# Nanobody mutations against a phage head morphogenesis domain

An arginine stands out at this site, set on a strand near the aromatic side chains of a helix. The target is a phage head morphogenesis domain-containing protein from Candidatus Jettenia sp. AMX1, possibly just one domain of it. All structures and binding effects here come from calculation rather than laboratory measurement.

Target: MADKEHKKYIQKLYKFFMENKDDRPYWQWIAIVDPSTCTQCKVLDGKVFYYNDPIWQKHLPPIHKGCRCRFRAYDHEDIKEKRLCVSKGEHYV

Starting nanobody: QVQLVESGGGLVQAGGSLRLSCAASGFTGPILDVYWYRQAPGKEREWVAAIDWIGGSTRYADSVKGRFTISRDNAKNTVYLQMNSLKPEDTAVYYCNVESYSRGGREESYWGQGTQVTVSA

Predicted complex (target, then binder):
Amino acid sequence: MADKEHKKYIQKLYKFFMENKDDRPYWQWIAIVDPSTCTQCKVLDGKVFYYNDPIWQKHLPPIHKGCRCRFRAYDHEDIKEKRLCVSKGEHYV
Amino acid sequence: QVQLVESGGGLVQAGGSLRLSCAASGFTGPILDVYWYRQAPGKEREWVAAIDWIGGSTRYADSVKGRFTISRDNAKNTVYLQMNSLKPEDTAVYYCNVESYSRGGREESYWGQGTQVTVSA
Repeated sequence: MADKEHKKYIQKLYKFFMENKDDRPYWQWIAIVDPSTCTQCKVLDGKVFYYNDPIWQKHLPPIHKGCRCRFRAYDHEDIKEKRLCVSKGEHYV
Repeated sequence: QVQLVESGGGLVQAGGSLRLSCAASGFTGPILDVYWYRQAPGKEREWVAAIDWIGGSTRYADSVKGRFTISRDNAKNTVYLQMNSLKPEDTAVYYCNVESYSRGGREESYWGQGTQVTVSA
């Protein structure tokens, strides 16, 4: 995947999620996990943060060259149904 | 309006190859994942292959691993299924399934009409 194309997609995704943050404020980090995936992306994979957590300001994917990470948005019922925990980004950066 | 159009099906002899296409249009939100499914007469629809839209990560059902390849072309908003070493057991209607965000931020699933693949002995 080209880094420019990935960044463009993530910017579009971020805009879309921000437009819907009142309904879907829980954002989950999604990594493509394979031998080339960096340690930080592996640690973040699956973690959920509230939409305004500083992590999204400082570490929005792509966080490095070759990064293939993205994120998904959930509402409260999704979090409950999937038994997900909301983390604090400060613990990972 | 969302449209998914499959094409590339047809009649082919065992051992042959076909390339299926799924052209996507009318999406209001970002595409997440694209799948190929197939359904033979009298059987349940089964998953064949998947591609993560942005990352390009691919996954395959065991019955097609090493023979089928899913890929995508961002410029054309199109997903492909290259099918090699076809067997009569691959005979089915092949369906494209796209997950994307819709208006309101919900994840929605869309299906194409299907394209027939027939593999003769």

Residues are numbered sequentially, without an antibody scheme. That arginine is target R70, initially salt-bridged to binder D33 and D52. Every mutation is in the binder, and each candidate is built on and compared with the reference, the best design so far.

## Candidate 1

Q: What follows from P to Q at position 30 and I to V at position 54?

A: Predicted affinity decreases. In the reference, CDR1's P30 rests against target Y9, K12, L13 and F16, and CDR2's I54 against target M1, H6, Y9 and R70. Both mutations may weaken nonpolar packing, but the candidate cannot be placed reliably.

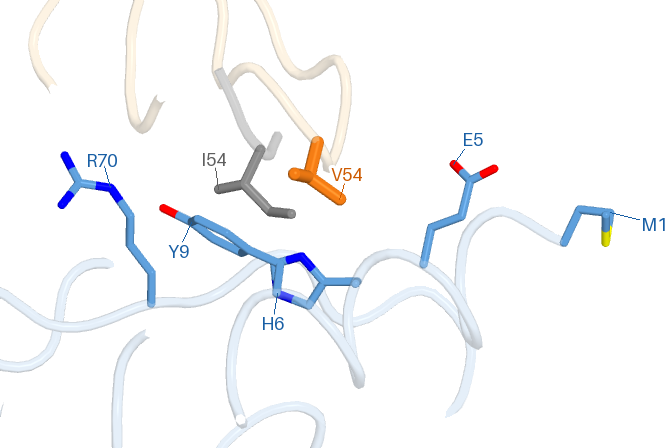
I to V at position 54 near target M1, H6, Y9 and R70, with the old side chain gray, the new orange and target residues blue. The close-ups each come from a single predicted structure, whose polar contacts are dashed; a bond that most other predictions lack is treated as absent in the text.

## Candidate 2

Q: How do E to I at position 99 and Y to E at position 101 fare in CDR3?

A: They come out behind in the prediction, with an uncertain pose. E99 only grazes target R72, but Y101 lies against target L13, F16 and F17, a hydrophobic patch that probably suits a carboxylate poorly.

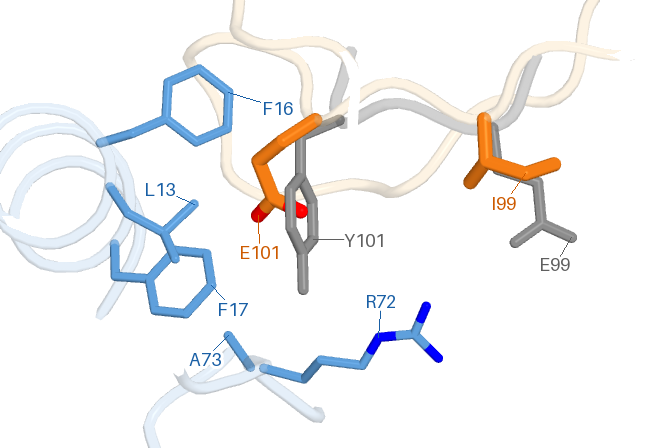
Y to E at position 101 and E to I at position 99, overlaid on the earlier pose, near target L13, F16, F17 and R72.

## Candidate 3

Q: What about D to E at position 33 with Y to R at position 101?

A: The modelled interaction gets weaker, and no dependable placement emerges. Lengthening D33 could disturb its salt bridges to target R70 and R72, while arginine puts charge where Y101 meets hydrophobic residues.

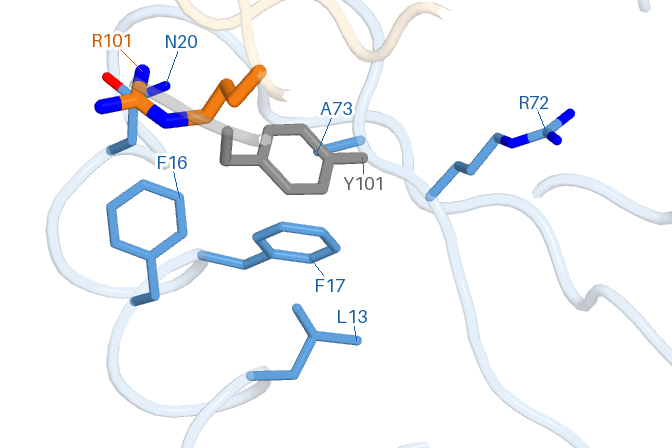
Y to R at position 101 near target L13, F16 and F17.

## Candidate 4

Q: What results from D to A at position 52, G to F at position 105 and R to S at position 106?

A: The trio is computed to be unfavorable, its geometry unresolved. Alanine cannot keep D52's salt bridge to target R70. Phenylalanine might crowd G105's backbone hydrogen bonds to target N20 and R24. R106 has little contact to lose.

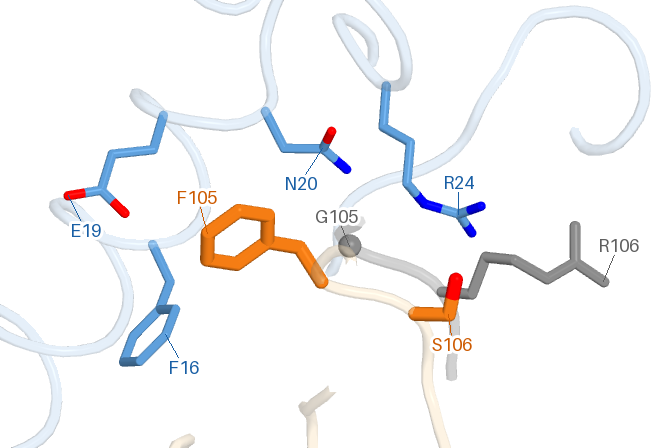
G to F at position 105 and R to S at position 106 near target F16, N20 and R24.

## Candidate 5

Q: What do D to R at position 52 and R to Q at position 106 do?

A: They are predicted to be harmful. R106 merely brushes target R24, so repulsion between the new R52 and target R70 is the likelier cause, though no trustworthy pose confirms it.

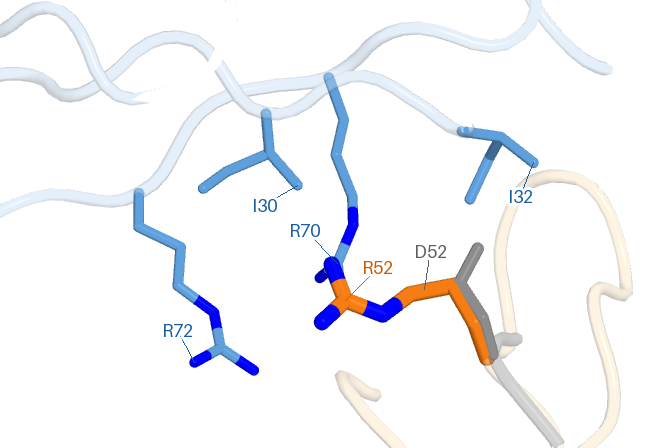
D to R at position 52, overlaid on the earlier pose, near target I32, R70 and R72.

## Candidate 6

Q: How does affinity respond to G to S at position 29 and E to D at position 107?

A: Predicted affinity decreases. G29 scarcely meets target F16, whereas E107 salt-bridges target R72. Aspartate may fall short of that partner, but the new arrangement is uncertain.

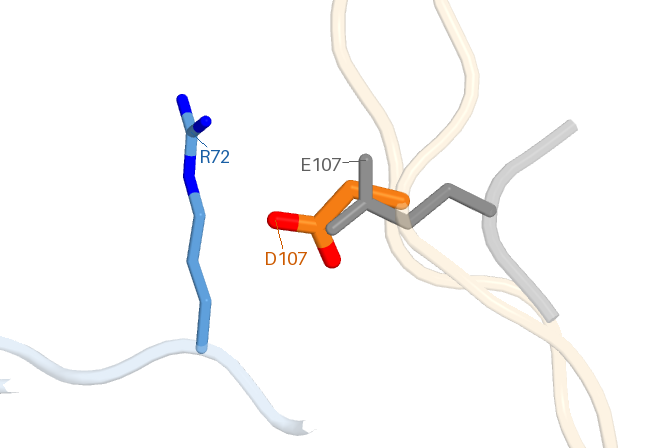
E to D at position 107 near target R72.

## Candidate 7

Q: Where do G to D at position 29 and G to T at position 105 leave the design?

A: It comes out behind in the prediction, without a credible pose. Replacing glycines restricts both loops, perhaps disturbing the backbone hydrogen bonds from position 105 to target N20 and R24.

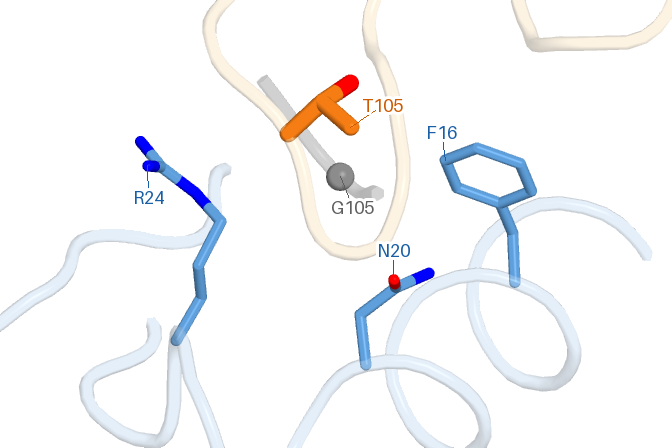
G to T at position 105, overlaid on the earlier pose, near target F16, N20 and R24.

## Candidate 8

Q: What comes of T to W at position 28, S to G at position 102 and G to R at position 104?

A: Predicted affinity increases. W28 presses against target F16, which threonine hardly reached, and R104 turns a marginal position into a salt bridge with target D23. Position 102 stays peripheral. Binder W53 gains packing on target H6, R68 and C69, although D33 loses both salt bridges and P30 leaves target F16. The gains apparently outweigh the losses, and all three mutations enter the reference.

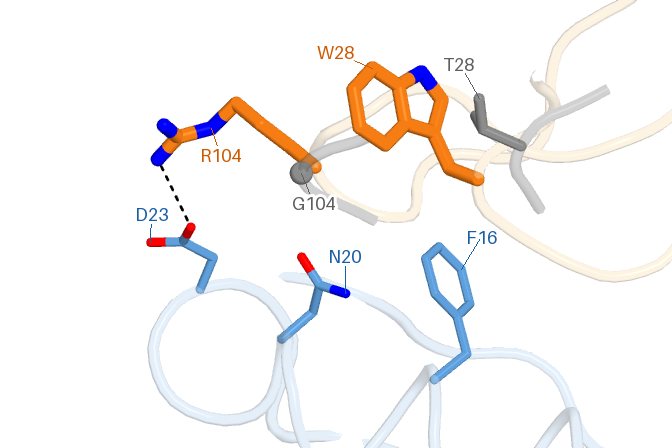
G to R at position 104 and T to W at position 28 near target F16, N20 and D23.

## Candidate 9

Q: What happens with P to G at position 30 and I to F at position 54?

A: The modelled interaction gets much stronger. F54 gives up isoleucine's backbone hydrogen bond to target M1 but adds target H6 to its packing on M1 and R68. G30 abandons proline's contacts, yet its flexibility may let CDR1 resettle: W28 reaches target L13, and G29 replaces I31 in hydrogen-bonding to target Y9. Both mutations are carried forward and share the credit.

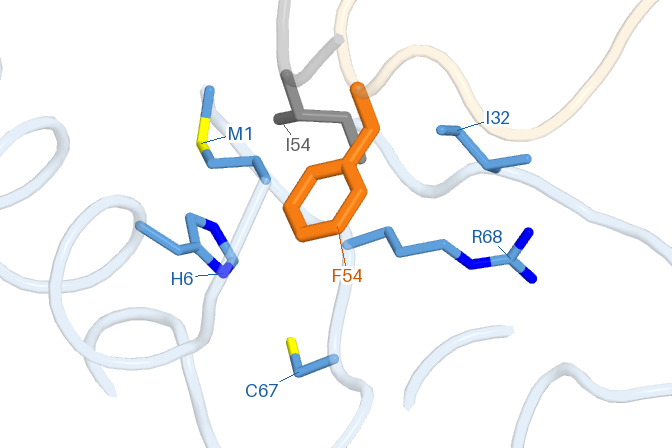
I to F at position 54 near target M1, H6 and R68.

## Candidate 10

Q: What is the effect of E to R at position 99 and G to A at position 105?

A: The pair is computed to be favorable and joins the reference. Alanine's methyl group nestles against target F16, F17 and N20, where glycine now makes only glancing contact, and binder D33 regains target R70. R99, replacing a barely engaged glutamate, sits near the like-charged target R72, so its contacts explain no benefit.

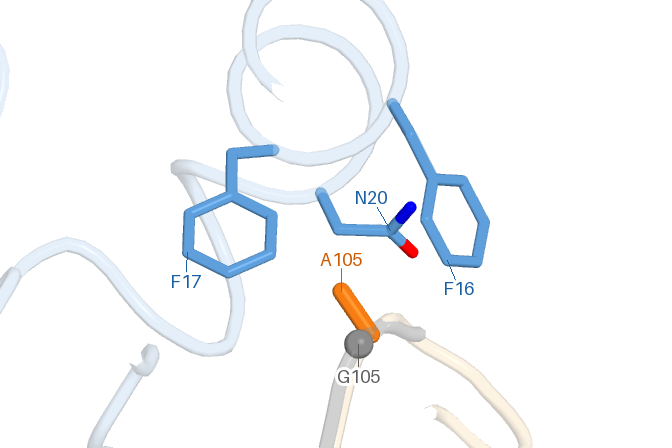
G to A at position 105 near target F16, F17 and N20.

## Candidate 11

Q: How do D to N at position 33 and A to G at position 105 compare?

A: They are predicted to be harmful. Neutral N33 loses the salt bridge to target R70, and G105 loses the methyl packing on target F16, F17 and N20. Either could account for the decline.

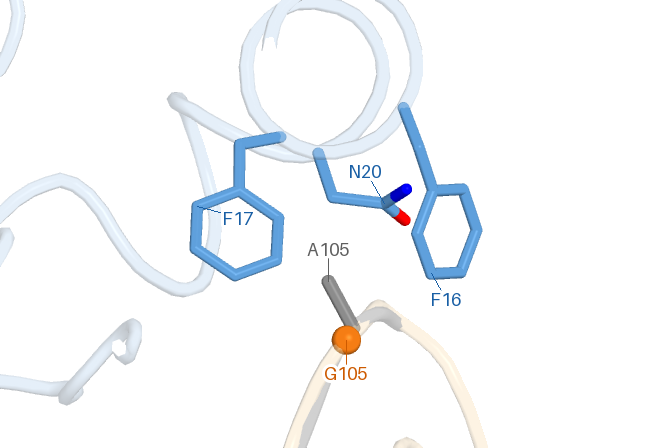
A to G at position 105 near target F16, F17 and N20.

## Candidate 12

Q: What follows from D to A at position 33 and F to G at position 54?

A: Predicted affinity decreases sharply. A33 forfeits the bridge to target R70. G54 forms a backbone hydrogen bond to target H6, apparently poor compensation for a ring covering target M1, H6 and R68. Binder W28 also leaves target L13.

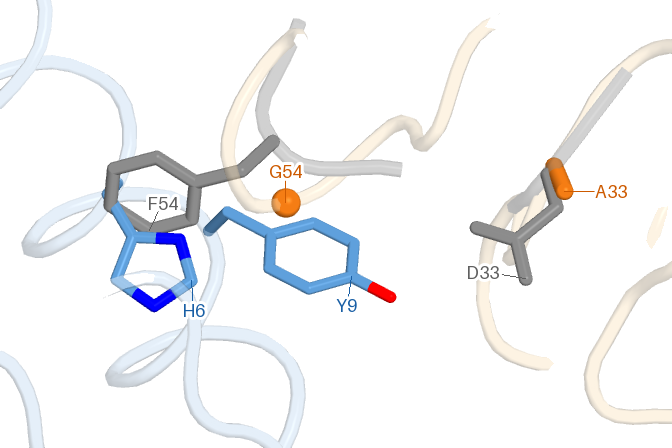
F to G at position 54 and D to A at position 33 near target H6 and Y9, with the old binder overlaid on the new pose.

## Candidate 13

Q: What about D to S at position 52 with E to P at position 107?

A: This comes out far behind in the prediction, with no reliable pose. In the reference, D52 contacts target I32 and E107 bridges target R70 and R72. Proline cannot supply that charge and may distort CDR3.

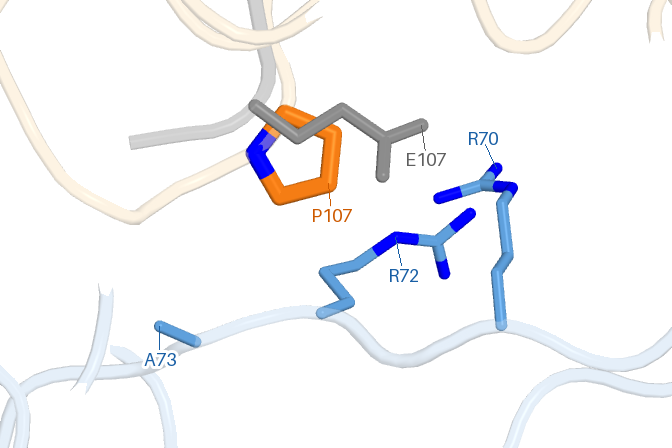
E to P at position 107, overlaid on the earlier pose, near target R70 and R72.

## Candidate 14

Q: What results from G to H at position 29, D to L at position 52 and E to Q at position 107?

A: The modelled interaction gets much weaker. Q107 still lies against target R72 but loses both salt bridges, a plausible cause. L52 retains target I32. H29 keeps the backbone bond to target Y9 and reaches F16, perhaps displacing binder W28, which leaves target L13 and F16.

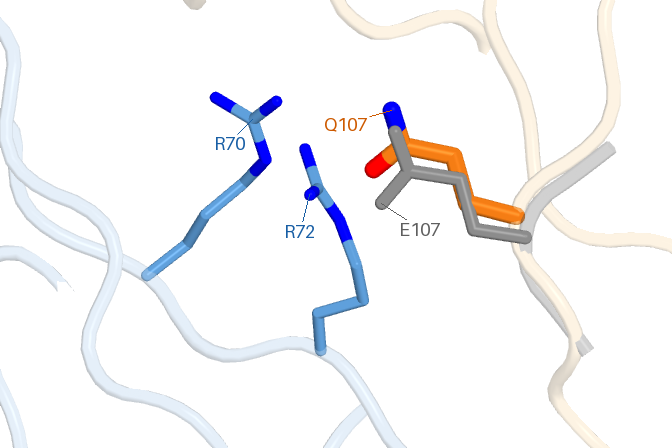
E to Q at position 107 near target R70 and R72.

## Candidate 15

Q: How do W to G at position 53 and R to F at position 103 fare?

A: They are computed to be strongly unfavorable. W53 spans target M1, H6, Y9, I32 and R70 and hydrogen-bonds to target R68's backbone, whereas glycine only skims I32. Position 103 has little contact either way, so the missing indole probably dominates.

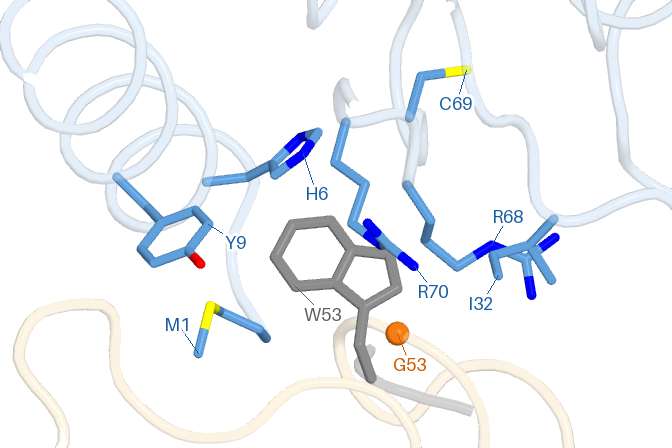
W to G at position 53 near target M1, H6, Y9, I32, R68 and R70.

## Candidate 16

Q: What do G to L at position 29 and Y to W at position 101 do?

A: Predicted affinity decreases steeply, and the pose becomes doubtful. Y101 now fits against target Y9, L13 and F17, hydrogen-bonding to target R70 and F71's backbone. Tryptophan is bulkier and lacks the hydroxyl, while leucine may disturb G29's bond to target Y9.

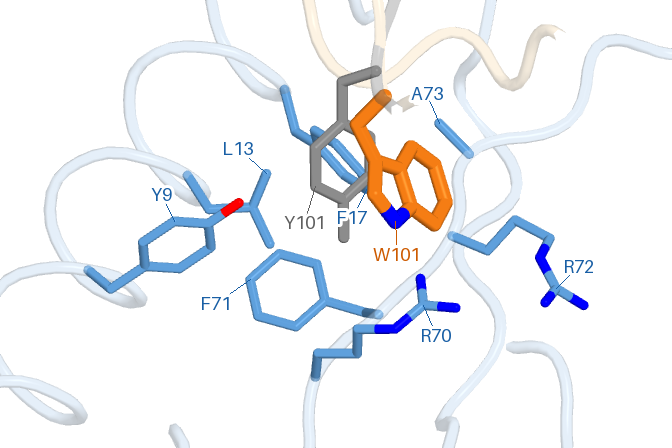
Y to W at position 101, overlaid on the earlier pose, near target Y9, L13, F17, R70 and F71.

## Candidate 17

Q: What comes of G to F at position 29, W to K at position 53 and F to D at position 54?

A: The combination is predicted to be very harmful. Of the old rings' partners, K53 retains only target Y9 and D54 only target R68. F29 trades the bond to target Y9 for packing on target K12, L13 and F16, apparently too little to offset the lost aromatic surface.

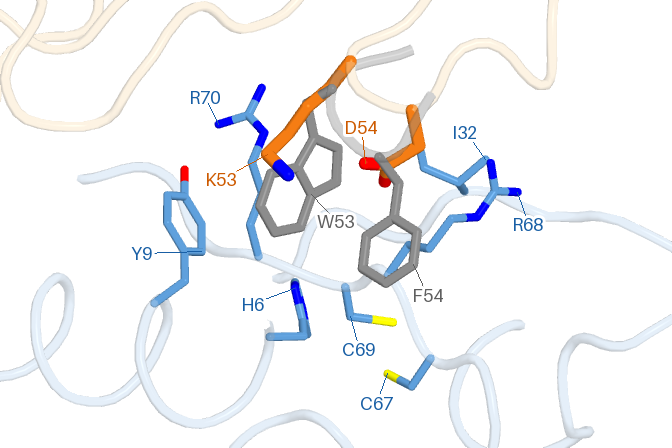
W to K at position 53 and F to D at position 54 near target H6, Y9, I32, R68 and R70.

## What this target wants

Candidate 10 is the best overall, far ahead of the start in the prediction and with a confidently modelled interface.

Final nanobody: QVQLVESGGGLVQAGGSLRLSCAASGFWGGILDVYWYRQAPGKEREWVAAIDWFGGSTRYADSVKGRFTISRDNAKNTVYLQMNSLKPEDTAVYYCNVRSYGRRAREESYWGQGTQVTVSA

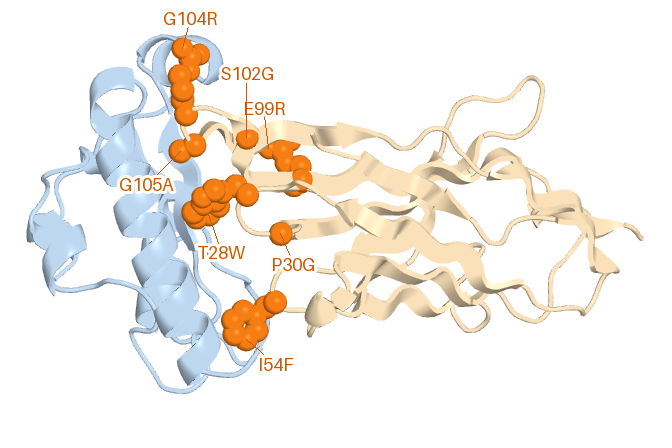
The final complex, with the target pale blue, the binder pale orange and side chains differing from the start as orange spheres.

The predictions favor large aromatics at binder positions 28, 53 and 54, covering the target's helix face and neighboring loops, with tyrosine at 101 for both packing and hydrogen bonds. They favor D33 and E107 opposite target R70 and R72, R104 opposite target D23, a small alanine at 105 and flexible glycines at 29 and 30.

They disfavor neutralizing those acids, removing the CDR2 rings, replacing Y101 or D52, and adding bulk at 29. Because mutations always come in groups, each single-position preference remains an inference.